# Design review of a nanobody against RidA

The target was the enamine deaminase RidA from Alphaproteobacteria.

Target sequence: MMTNISALPLSMVRQAGDLVFISGQLSLADGKVFGDDIVTQTGRALDGLEGHLASLGLDLTDVVKTTIWITSKENFAGFNTTYAARFSAPYPARSTVVSDLVLDGALVEIEAVAQLRR

Starting nanobody (VHH), numbered sequentially along the chain: EVQLLESGGGLVQPGGSLRLSCAASGFPISLYVMSWVRQAPGKGPEWVSAIWIMYGLTDYADSVKGRFTISRDNSKNTLYLQMNSLRAEDTAVYYCAKHSLFDNNLIDYRGQGTLVTVSS

Predicted structure:
Amino acid sequence: MMTNISALPLSMVRQAGDLVFISGQLSLADGKVFGDDIVTQTGRALDGLEGHLASLGLDLTDVVKTTIWITSKENFAGFNTTYAARFSAPYPARSTVVSDLVLDGALVEIEAVAQLRR
Amino acid sequence: EVQLLESGGGLVQPGGSLRLSCAASGFPISLYVMSWVRQAPGKGPEWVSAIWIMYGLTDYADSVKGRFTISRDNSKNTLYLQMNSLRAEDTAVYYCAKHSLFDNNLIDYRGQGTLVTVSS
């Protein structure tokens, strides 16, 4: 009998054709936000993204789209510098928006779409 | 390669306790929904408990709520099931299971299991 975890109705990854959609990544440790600064949280969110990509045989160069929510304009420069160090050209298409986030203490969330290798 | 190795089963009297362990290798458990499934002799498999480790979310079958606790140690890549107030109907082979990233409801790997026998 298969279990259903219905408390959070989402899949970490969904595949549609050659694309995989990866749920928004946060700097989480045991269900809580870890880190009190944008550099730490961005790095850890990208580490999580990288971990999910690796389980699919992919890496950050396979990411074609990112969507980023940050909670304050003041954090954009720190976010962007940290992000830039992890990607290389050609960069993913990107949206970056200011918004509140659901988890207490979250400064950034990163959603991604990657392309499966042919 | 994905491996799941359960341990901690044994013979225990009704009302007793056991802690099961599942050592995982080949993947980091922190990225997945992990679960315990049990199969009593001559019966079909029964889901017992699950945890979505990233979010810290847990779920339990009604038959074990308040008696069993699922937990993990991410640094040891190990899943646990604490079983208290054991009853004869808890007698089963207990399996650790990894769920697919593509479908939280789909188990894609399970171990060989550990036998728990509850008898007076």
């Amino acid at each position: 009998m298969m279990t259903n975890i219905s408390a959070l109705p989402l899949s970490m990854v969904r595949q549609a054709g050659d694309l995989v959609f990866i749920s928004g990544q946060l700097s989480l440790a045991d269900g809580k936000v870890f880190g009190d600064d944008i550099v730490t949280q961005t790095g850890r969110a990208l580490d999580g993204l990288e971990g999910h990509l690796a389980s699919l045989g992919l890496d950050l160069t396979d990411v074609v789209k990112t969507t980023i929510w940050i909670t304050s304009k003041e954090n954009f420069a720190g976010f962007n510098t940290t992000y830039a160090a992890r990607f290389s050209a050609p960069y993913p298409a990107r949206s970056t928006v200011v918004s509140d986030l659901v988890l207490d203490g979250a400064l950034v969330e990163i959603e991604a779409v990657a392309q499966l290798r042919r | 390669e994905v491996q799941l190795l359960e341990s901690g089963g044994g013979l225990v009297q009704p009302g007793g306790s056991l802690r099961l362990s599942c050592a995982a290798s080949g993947f980091p458990i922190s990225l997945y929904v992990m679960s315990w499934v049990r199969q009593a002799p001559g019966k079909g498999p029964e889901w017992v408990s699950a945890i979505w480790i990233m979010y810290g979310l847990t779920d339990y079958a009604d038959s074990v709520k308040g008696r069993f606790t699922i937990s993990r140690d991410n640094s040891k890549n190990t899943l646990y099931l604490q079983m208290n107030s054991l009853r004869a109907e808890d007698t089963a082979v207990y399996y650790c299971a990894k769920h697919s990233l593509f479908d939280n409801n789909l188990i894609d790997y399970r171990g060989q299991g550990t036998l728990v026998t509850v008898s007076s």

Every structure and binding outcome here came from prediction, and none was measured.

## CDR2 and CDR3 along the target's N-terminal stretch

The first mutant paired M54E with L101Y, and was predicted to bind less well than the starting nanobody. Binder M54 in CDR2 had lain against target M12 and L28, and binder L101 in CDR3 against target M12 and V13. Their backbones had hydrogen-bonded to target G31 and V13, respectively. The mutant could not be placed reliably, and either the new charge or the larger ring may have been responsible. The starting design remained the incumbent, the best so far and the base for further mutations.

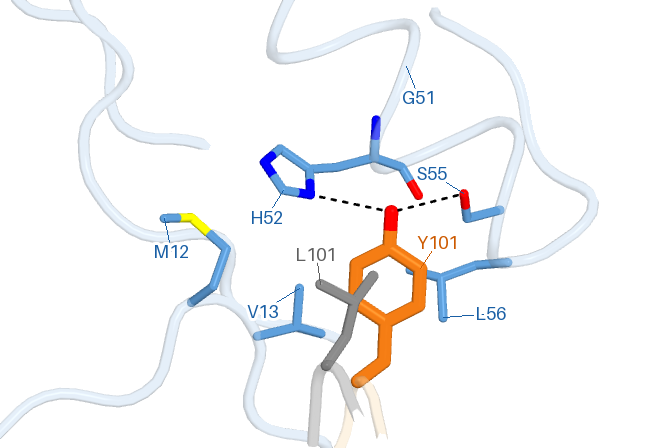
Binder L101Y near target M12, V13, H52 and L56, with the old side chain gray, the new one orange and target residues blue. Each close-up shows one of several predicted models, with close polar atoms joined by dashes; the text counts only contacts that most of the models share.

Carrying W52D and N105R, the binder was greatly impaired in predicted binding relative to the incumbent. Binder W52 had covered target I5, L8 and L10, whereas binder N105 had only grazed target I5. No dependable pose emerged. Putting a small carboxylate against aliphatic side chains seemed the likelier cause, although the mutations were not separated.

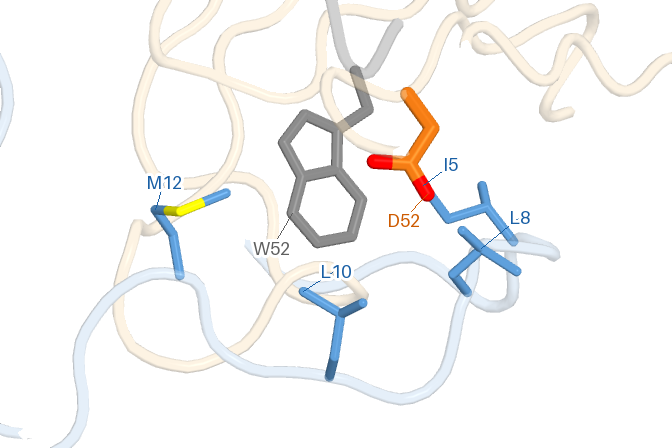
Binder W52D beside target I5, L8, L10 and M12.

W52Y with T58I appeared to leave modelled affinity higher, and this mutant became the incumbent. Binder Y52 kept an aromatic ring on target I5 and L8 but let go of L10, while binder I58 brushed target N4. Elsewhere, binder Y32 met target S55, binder W47 met target M1, and binder D59 hydrogen-bonded to the backbone of target I5. Binder N104 lost its bond to the backbone of target L10. Neither mutation could be credited alone.

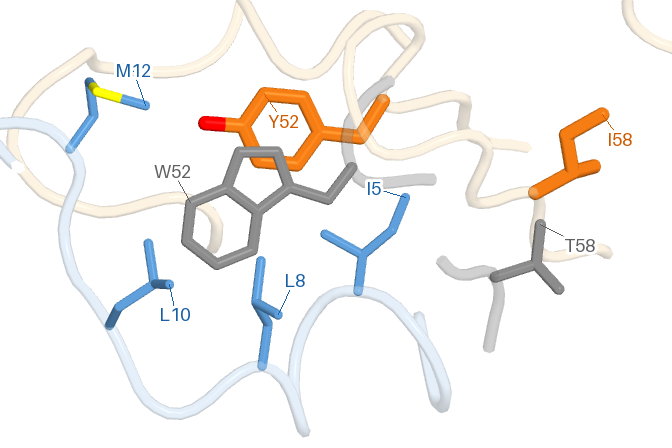
Binder W52Y and T58I, with target I5, L8, L10 and M12.

## CDR2 beside target D30 and G31

I53N probably impaired binding severely, according to the prediction. Binder I53 had made only glancing contact with target D30 and G31, yet the mutant had no reliable placement. Those contacts did not explain the loss; the isoleucine may instead have supported the shape of CDR2.

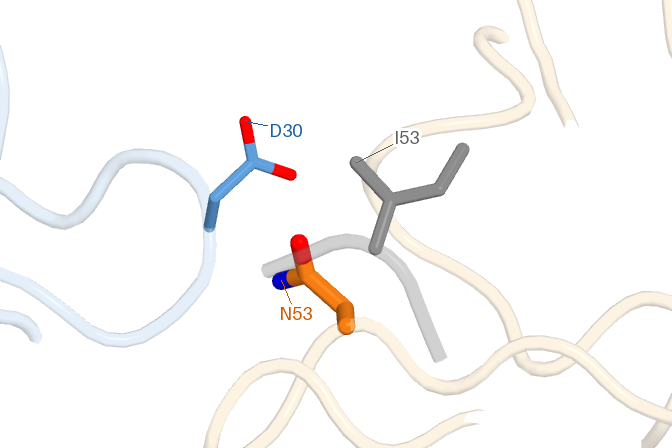
Binder I53N laid onto the earlier design's pose, near target D30.

With G56S, the binder was expected to bind far more weakly than the incumbent. Binder G56 had likewise just skimmed target D30 and G31, and the serine mutant's pose was uncertain. Glycine fits tight spaces and backbone angles that other residues resist, so any side chain here might have disturbed the turn.

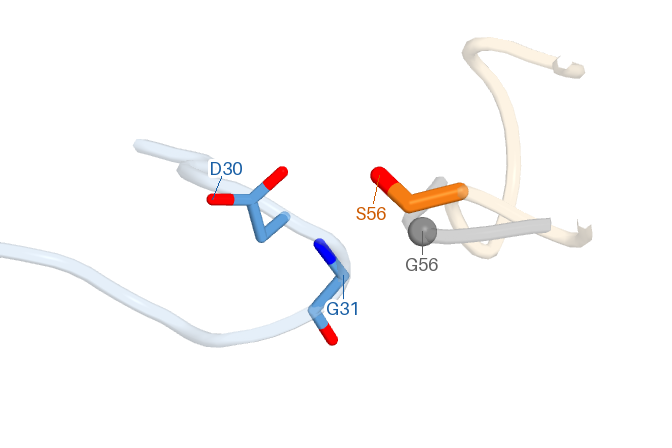
Binder G56S laid onto the earlier design's pose, near target D30 and G31.

## The nonpolar surface from target I5 to V13

M54R together with L101W seemed to leave computed affinity much lower. In the incumbent, binder M54 had rested on target M12, and binder L101 had nestled among target M12, V13, H52 and L56. No convincing complex formed in the model. Arginine brought charge to a largely nonpolar site and tryptophan needed far more room than leucine, so either could have spoiled the fit.

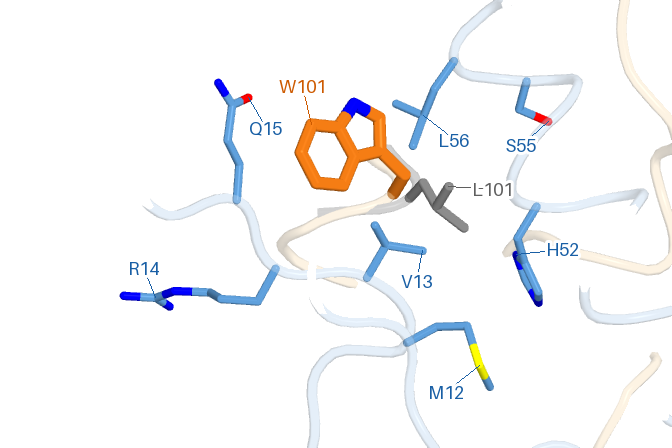
Binder L101W among target M12, V13, H52 and L56.

Y52D with N105T was predicted to weaken binding sharply. Binder Y52 had lain across target I5 and L8, and binder N105 against target S6; the mutant's contacts could not be established. Aspartate at binder position 52 had now fared badly alongside different partner mutations, which suggested, without proving, a need for the ring's nonpolar surface.

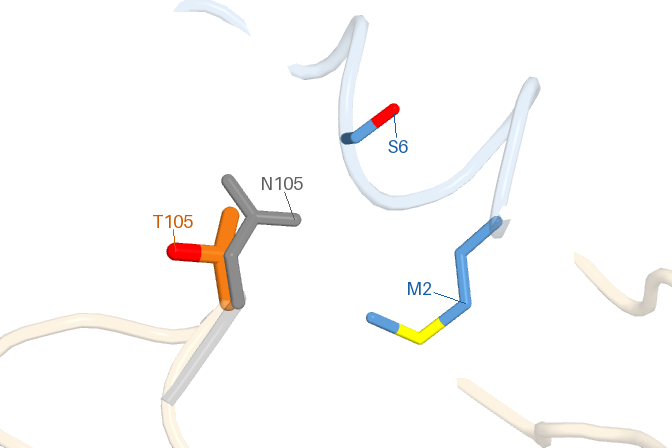
Binder N105T laid onto the earlier design's pose, near target M2 and S6.

Bearing Y55A and N105H, the binder fell far below the incumbent in modelled binding. Binder Y55 had spanned target L8, M12 and L28, a patch that alanine's methyl group could hardly cover. That lost surface plausibly explained the absence of a settled pose, though changing binder N105 beside target S6 may have contributed.

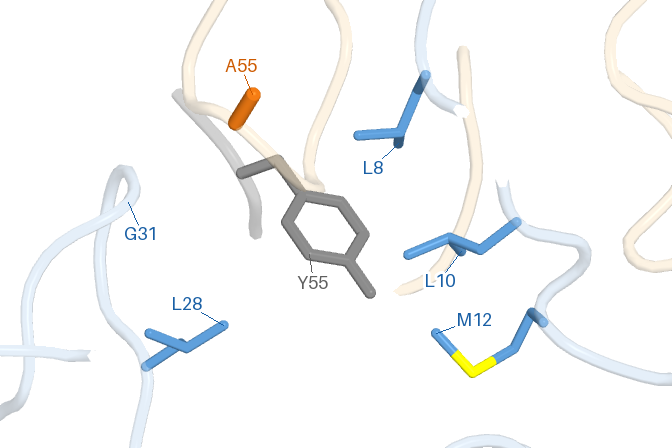
Binder Y55A laid onto the earlier design's pose, facing target L8, M12 and L28.

M54D alone appeared to leave predicted affinity far lower. Binder M54 had combined side-chain contact with target M12 and a backbone hydrogen bond to target G31, and the mutant could not be positioned with confidence. Burying a charge costs favorable interactions with water, an explanation that also fitted the earlier mutants carrying glutamate or arginine here.

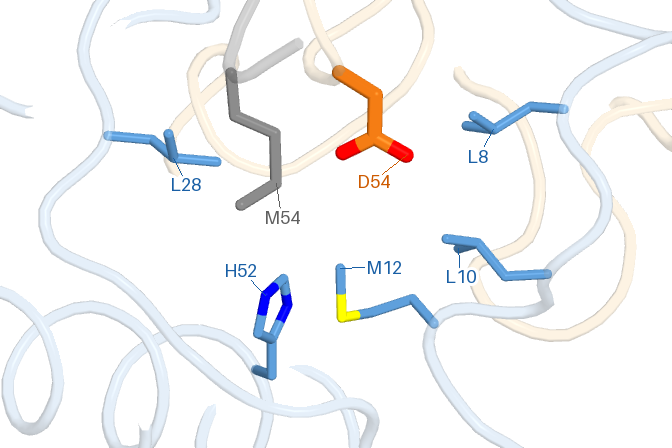
Binder M54D laid onto the earlier design's pose, near target L8, M12 and L28.

L57I probably impaired binding in the model, though less drastically. Binder L57 had touched target N4, I5 and L8, and isoleucine retained only I5 and L8. Packing also disappeared between binder D59 and target T3, and between binder N105 and target S6. Since these isomers are similarly hydrophobic, the position of the branch seemed to matter.

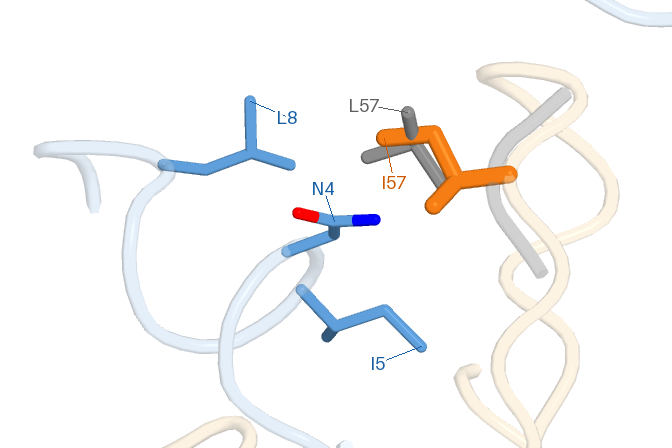
Binder L57I beside target N4, I5 and L8.

With I53V and N104P, the binder was computed to bind much less well than the incumbent. Binder I53 had sat at the fringe of target D30 and G31, and binder N104 had lightly touched target M2, I5, L8 and L10. Such faint contacts did not account for the loss of a reliable pose. Proline may have constrained CDR3, or the smaller valine may have loosened CDR2.

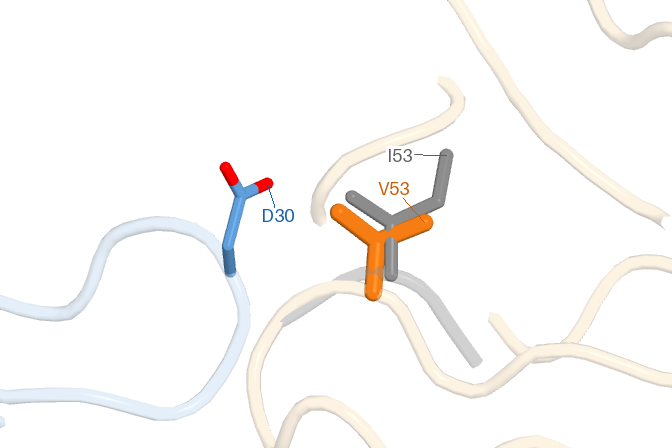
Binder I53V near target D30.

Y55K plus N105H seemed to lower expected affinity greatly. No trustworthy pose remained to compare with the packing of binder Y55 on target L8, M12 and L28, or of binder N105 on target S6. Lysine, like alanine, lacks a broad aromatic face. Both Y55 mutants also carried N105H, however, so the tyrosine's importance remained an inference.

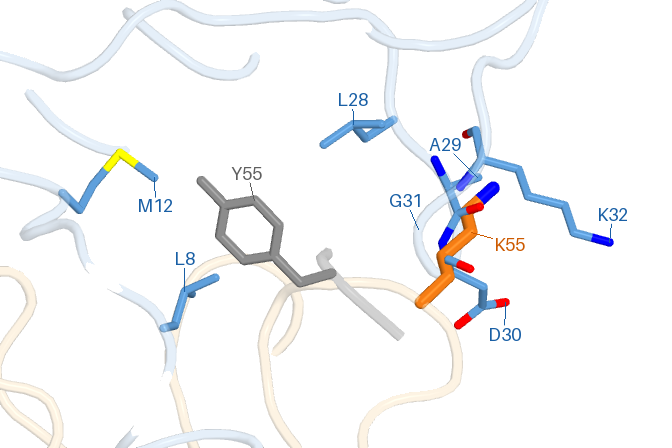
Binder Y55K laid onto the earlier design's pose, near target L8, M12, L28 and D30.

F102H was predicted to damage binding heavily. Binder F102 had leaned on target V13 and L56, and the histidine mutant found no well-defined position. Histidine is aromatic but smaller and more polar, so this patch apparently favored a hydrophobic side chain over just any ring.

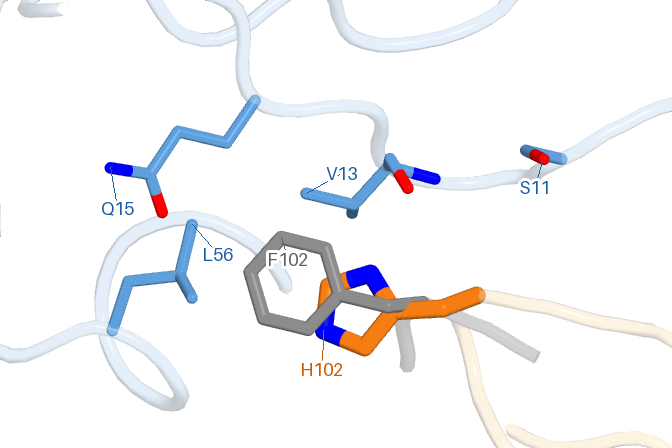
Binder F102H beside target V13, Q15 and L56.

Carrying V33I, the binder improved on the incumbent in predicted binding, and the mutation was kept. Binder I33 in CDR1 lay against target I5, as valine had, and its extra carbon may have filled the space more snugly. Binder N104 also regained its hydrogen bond to the backbone of target L10, while binder D59 lost its packing against target T3.

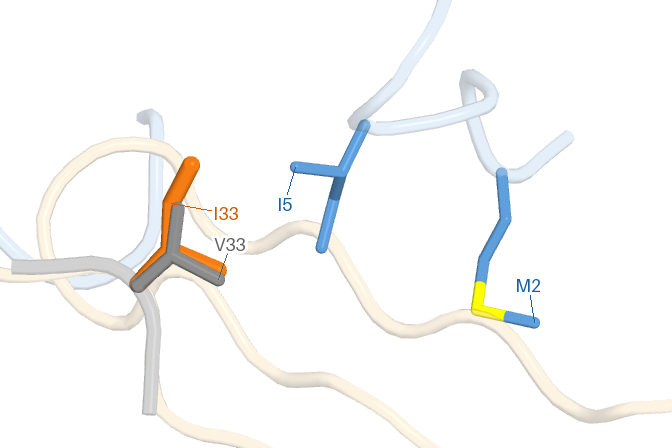
Binder V33I beside target M2 and I5.

G56R with L57I appeared to leave modelled affinity far below that of the new incumbent. Binder G56 had bordered target D30 and G31, and binder L57 had covered target I5 and L8. Although the nearby target aspartate might have paired with arginine, no credible pose resulted. Both L57I and replacement of the glycine had been unfavorable separately, so both may have contributed.

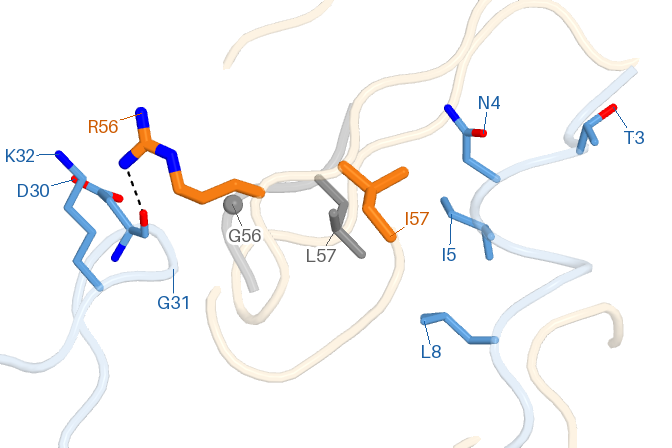
Binder G56R and L57I, with target I5, L8, D30 and G31.

M54E combined with the reversion I58T probably cost a great deal of binding, as computed. Binder M54 had still engaged target M12 and G31, whereas binder I58 had no consistent target contact. The mutant's placement was unresolved. Charge at binder position 54 was the stronger suspect given M54D, but an indirect effect of the reversion could not be excluded.

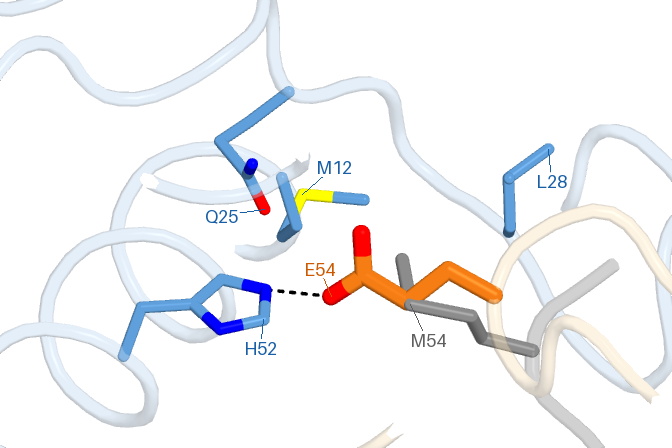
Binder M54E among target M12, Q25, L28 and H52.

Bearing L101Y and F102N, the binder was far poorer than the incumbent in predicted binding. Binder L101 had formed backbone hydrogen bonds with target M12 and V13 while packing against them and H52. Binder F102 had covered target V13 and L56, with a backbone hydrogen bond to target S11. No secure pose was found, perhaps because tyrosine crowded one site while asparagine withdrew nonpolar surface from the other.

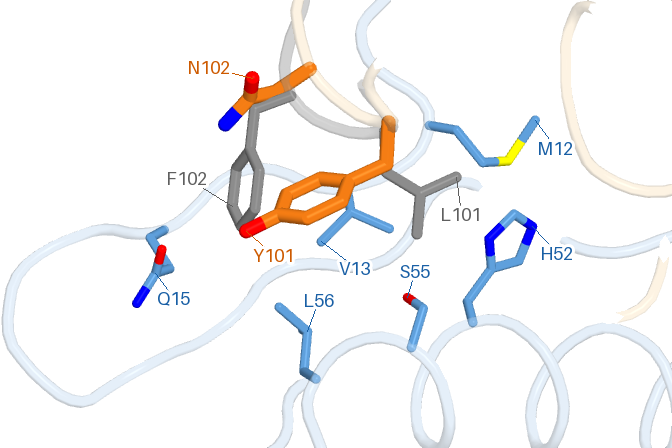
Binder L101Y and F102N, with target M12, V13, H52 and L56.

## CDR1 against the target helix from G48 to L56

Y32H with D108E seemed to leave computed affinity much higher, and both mutations entered the incumbent. Binder H32 kept the tyrosine's hydrogen bond to target S55 without its packing. Binder position 108 had no persistent target contact before or after. Farther away, binder W47 and D59 settled against target T3, with D59 also hydrogen-bonding to it. A subtle shift in seating may have helped, but the local contacts did not explain the size of the gain or show which mutation supplied it.

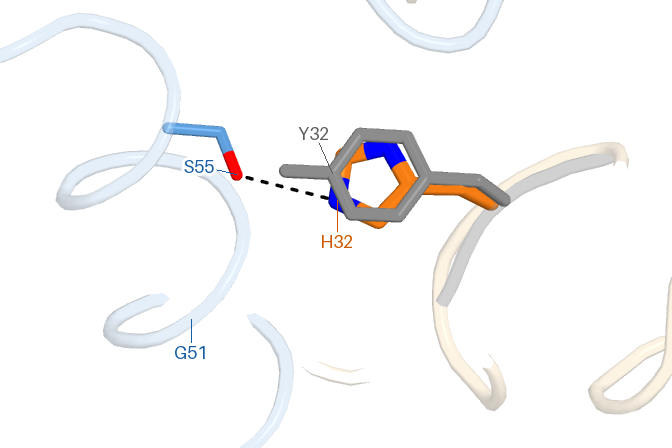
Binder Y32H beside target G51 and S55.

L31Y with N104Y was predicted to impair binding greatly. Binder Y31 stayed on target G48, G51 and H52, as leucine had. Binder Y104 gave up the hydrogen bond to the backbone of target L10 and only brushed target M2, I5, L8 and L10. Binder W47 moved from target T3 to M2, binder A50 also reached target M2, and binder M54 reached target L28. Binder L101, however, lost its backbone bonds to target M12 and V13. The new packing apparently did not repay the lost hydrogen bonds, though neither mutation was tested alone.

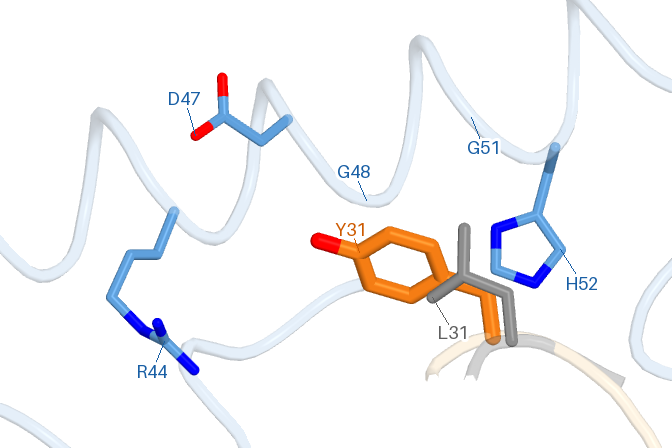
Binder L31Y beside target G48, G51 and H52.

## The whole interface

The best design carried Y32H, V33I, W52Y, T58I and D108E. Its interface was modelled with confidence, and it was predicted to bind far better than the starting nanobody.

Final sequence: EVQLLESGGGLVQPGGSLRLSCAASGFPISLHIMSWVRQAPGKGPEWVSAIYIMYGLIDYADSVKGRFTISRDNSKNTLYLQMNSLRAEDTAVYYCAKHSLFDNNLIEYRGQGTLVTVSS

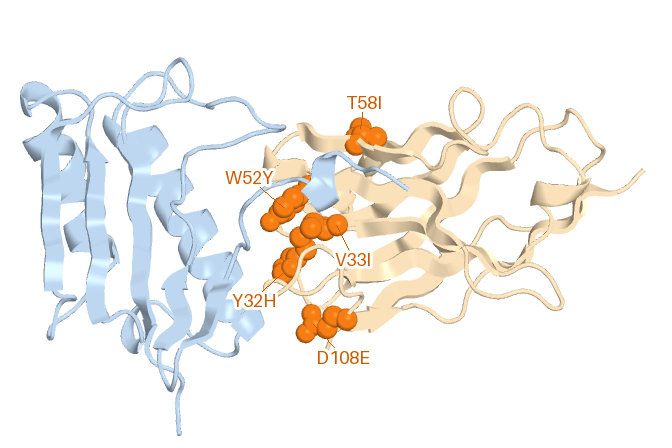
The whole final complex, with the target pale blue, the binder pale orange and side chains that differ from the start as orange spheres.

The predictions favored closely fitted, uncharged side chains over the target's nonpolar surface. Binder I33, Y52 and L57 covered the patch formed by target I5 and L8, with isoleucine preferred to valine at 33 and leucine to isoleucine at 57. Around target M12, they favored a flexible, nonpolar methionine at binder position 54 and probably an aromatic ring at 55. Target V13 and L56 were best served by the binder's aliphatic L101 and hydrophobic F102.

Polar contacts appeared to hold that packing in register. The favored design had backbone hydrogen bonds from binder M54 to target G31 and from binder L101 to target M12 and V13. Binder H32 bonded to target S55, binder D59 to target T3 through I5, and binder N104 to the backbone of target L10. Binder R72 formed a salt bridge with target D30, although neither it nor binder D59 was varied.

The predictions disfavored charge at binder position 54, a polar ring at 102, and the replacements tried for binder I53 and G56, despite their faint contacts. On evidence from paired mutations only, they also argued against aspartate at 52, removal of the ring at 55, bulky aromatics at 31 or 101, and replacement of the binder's N104.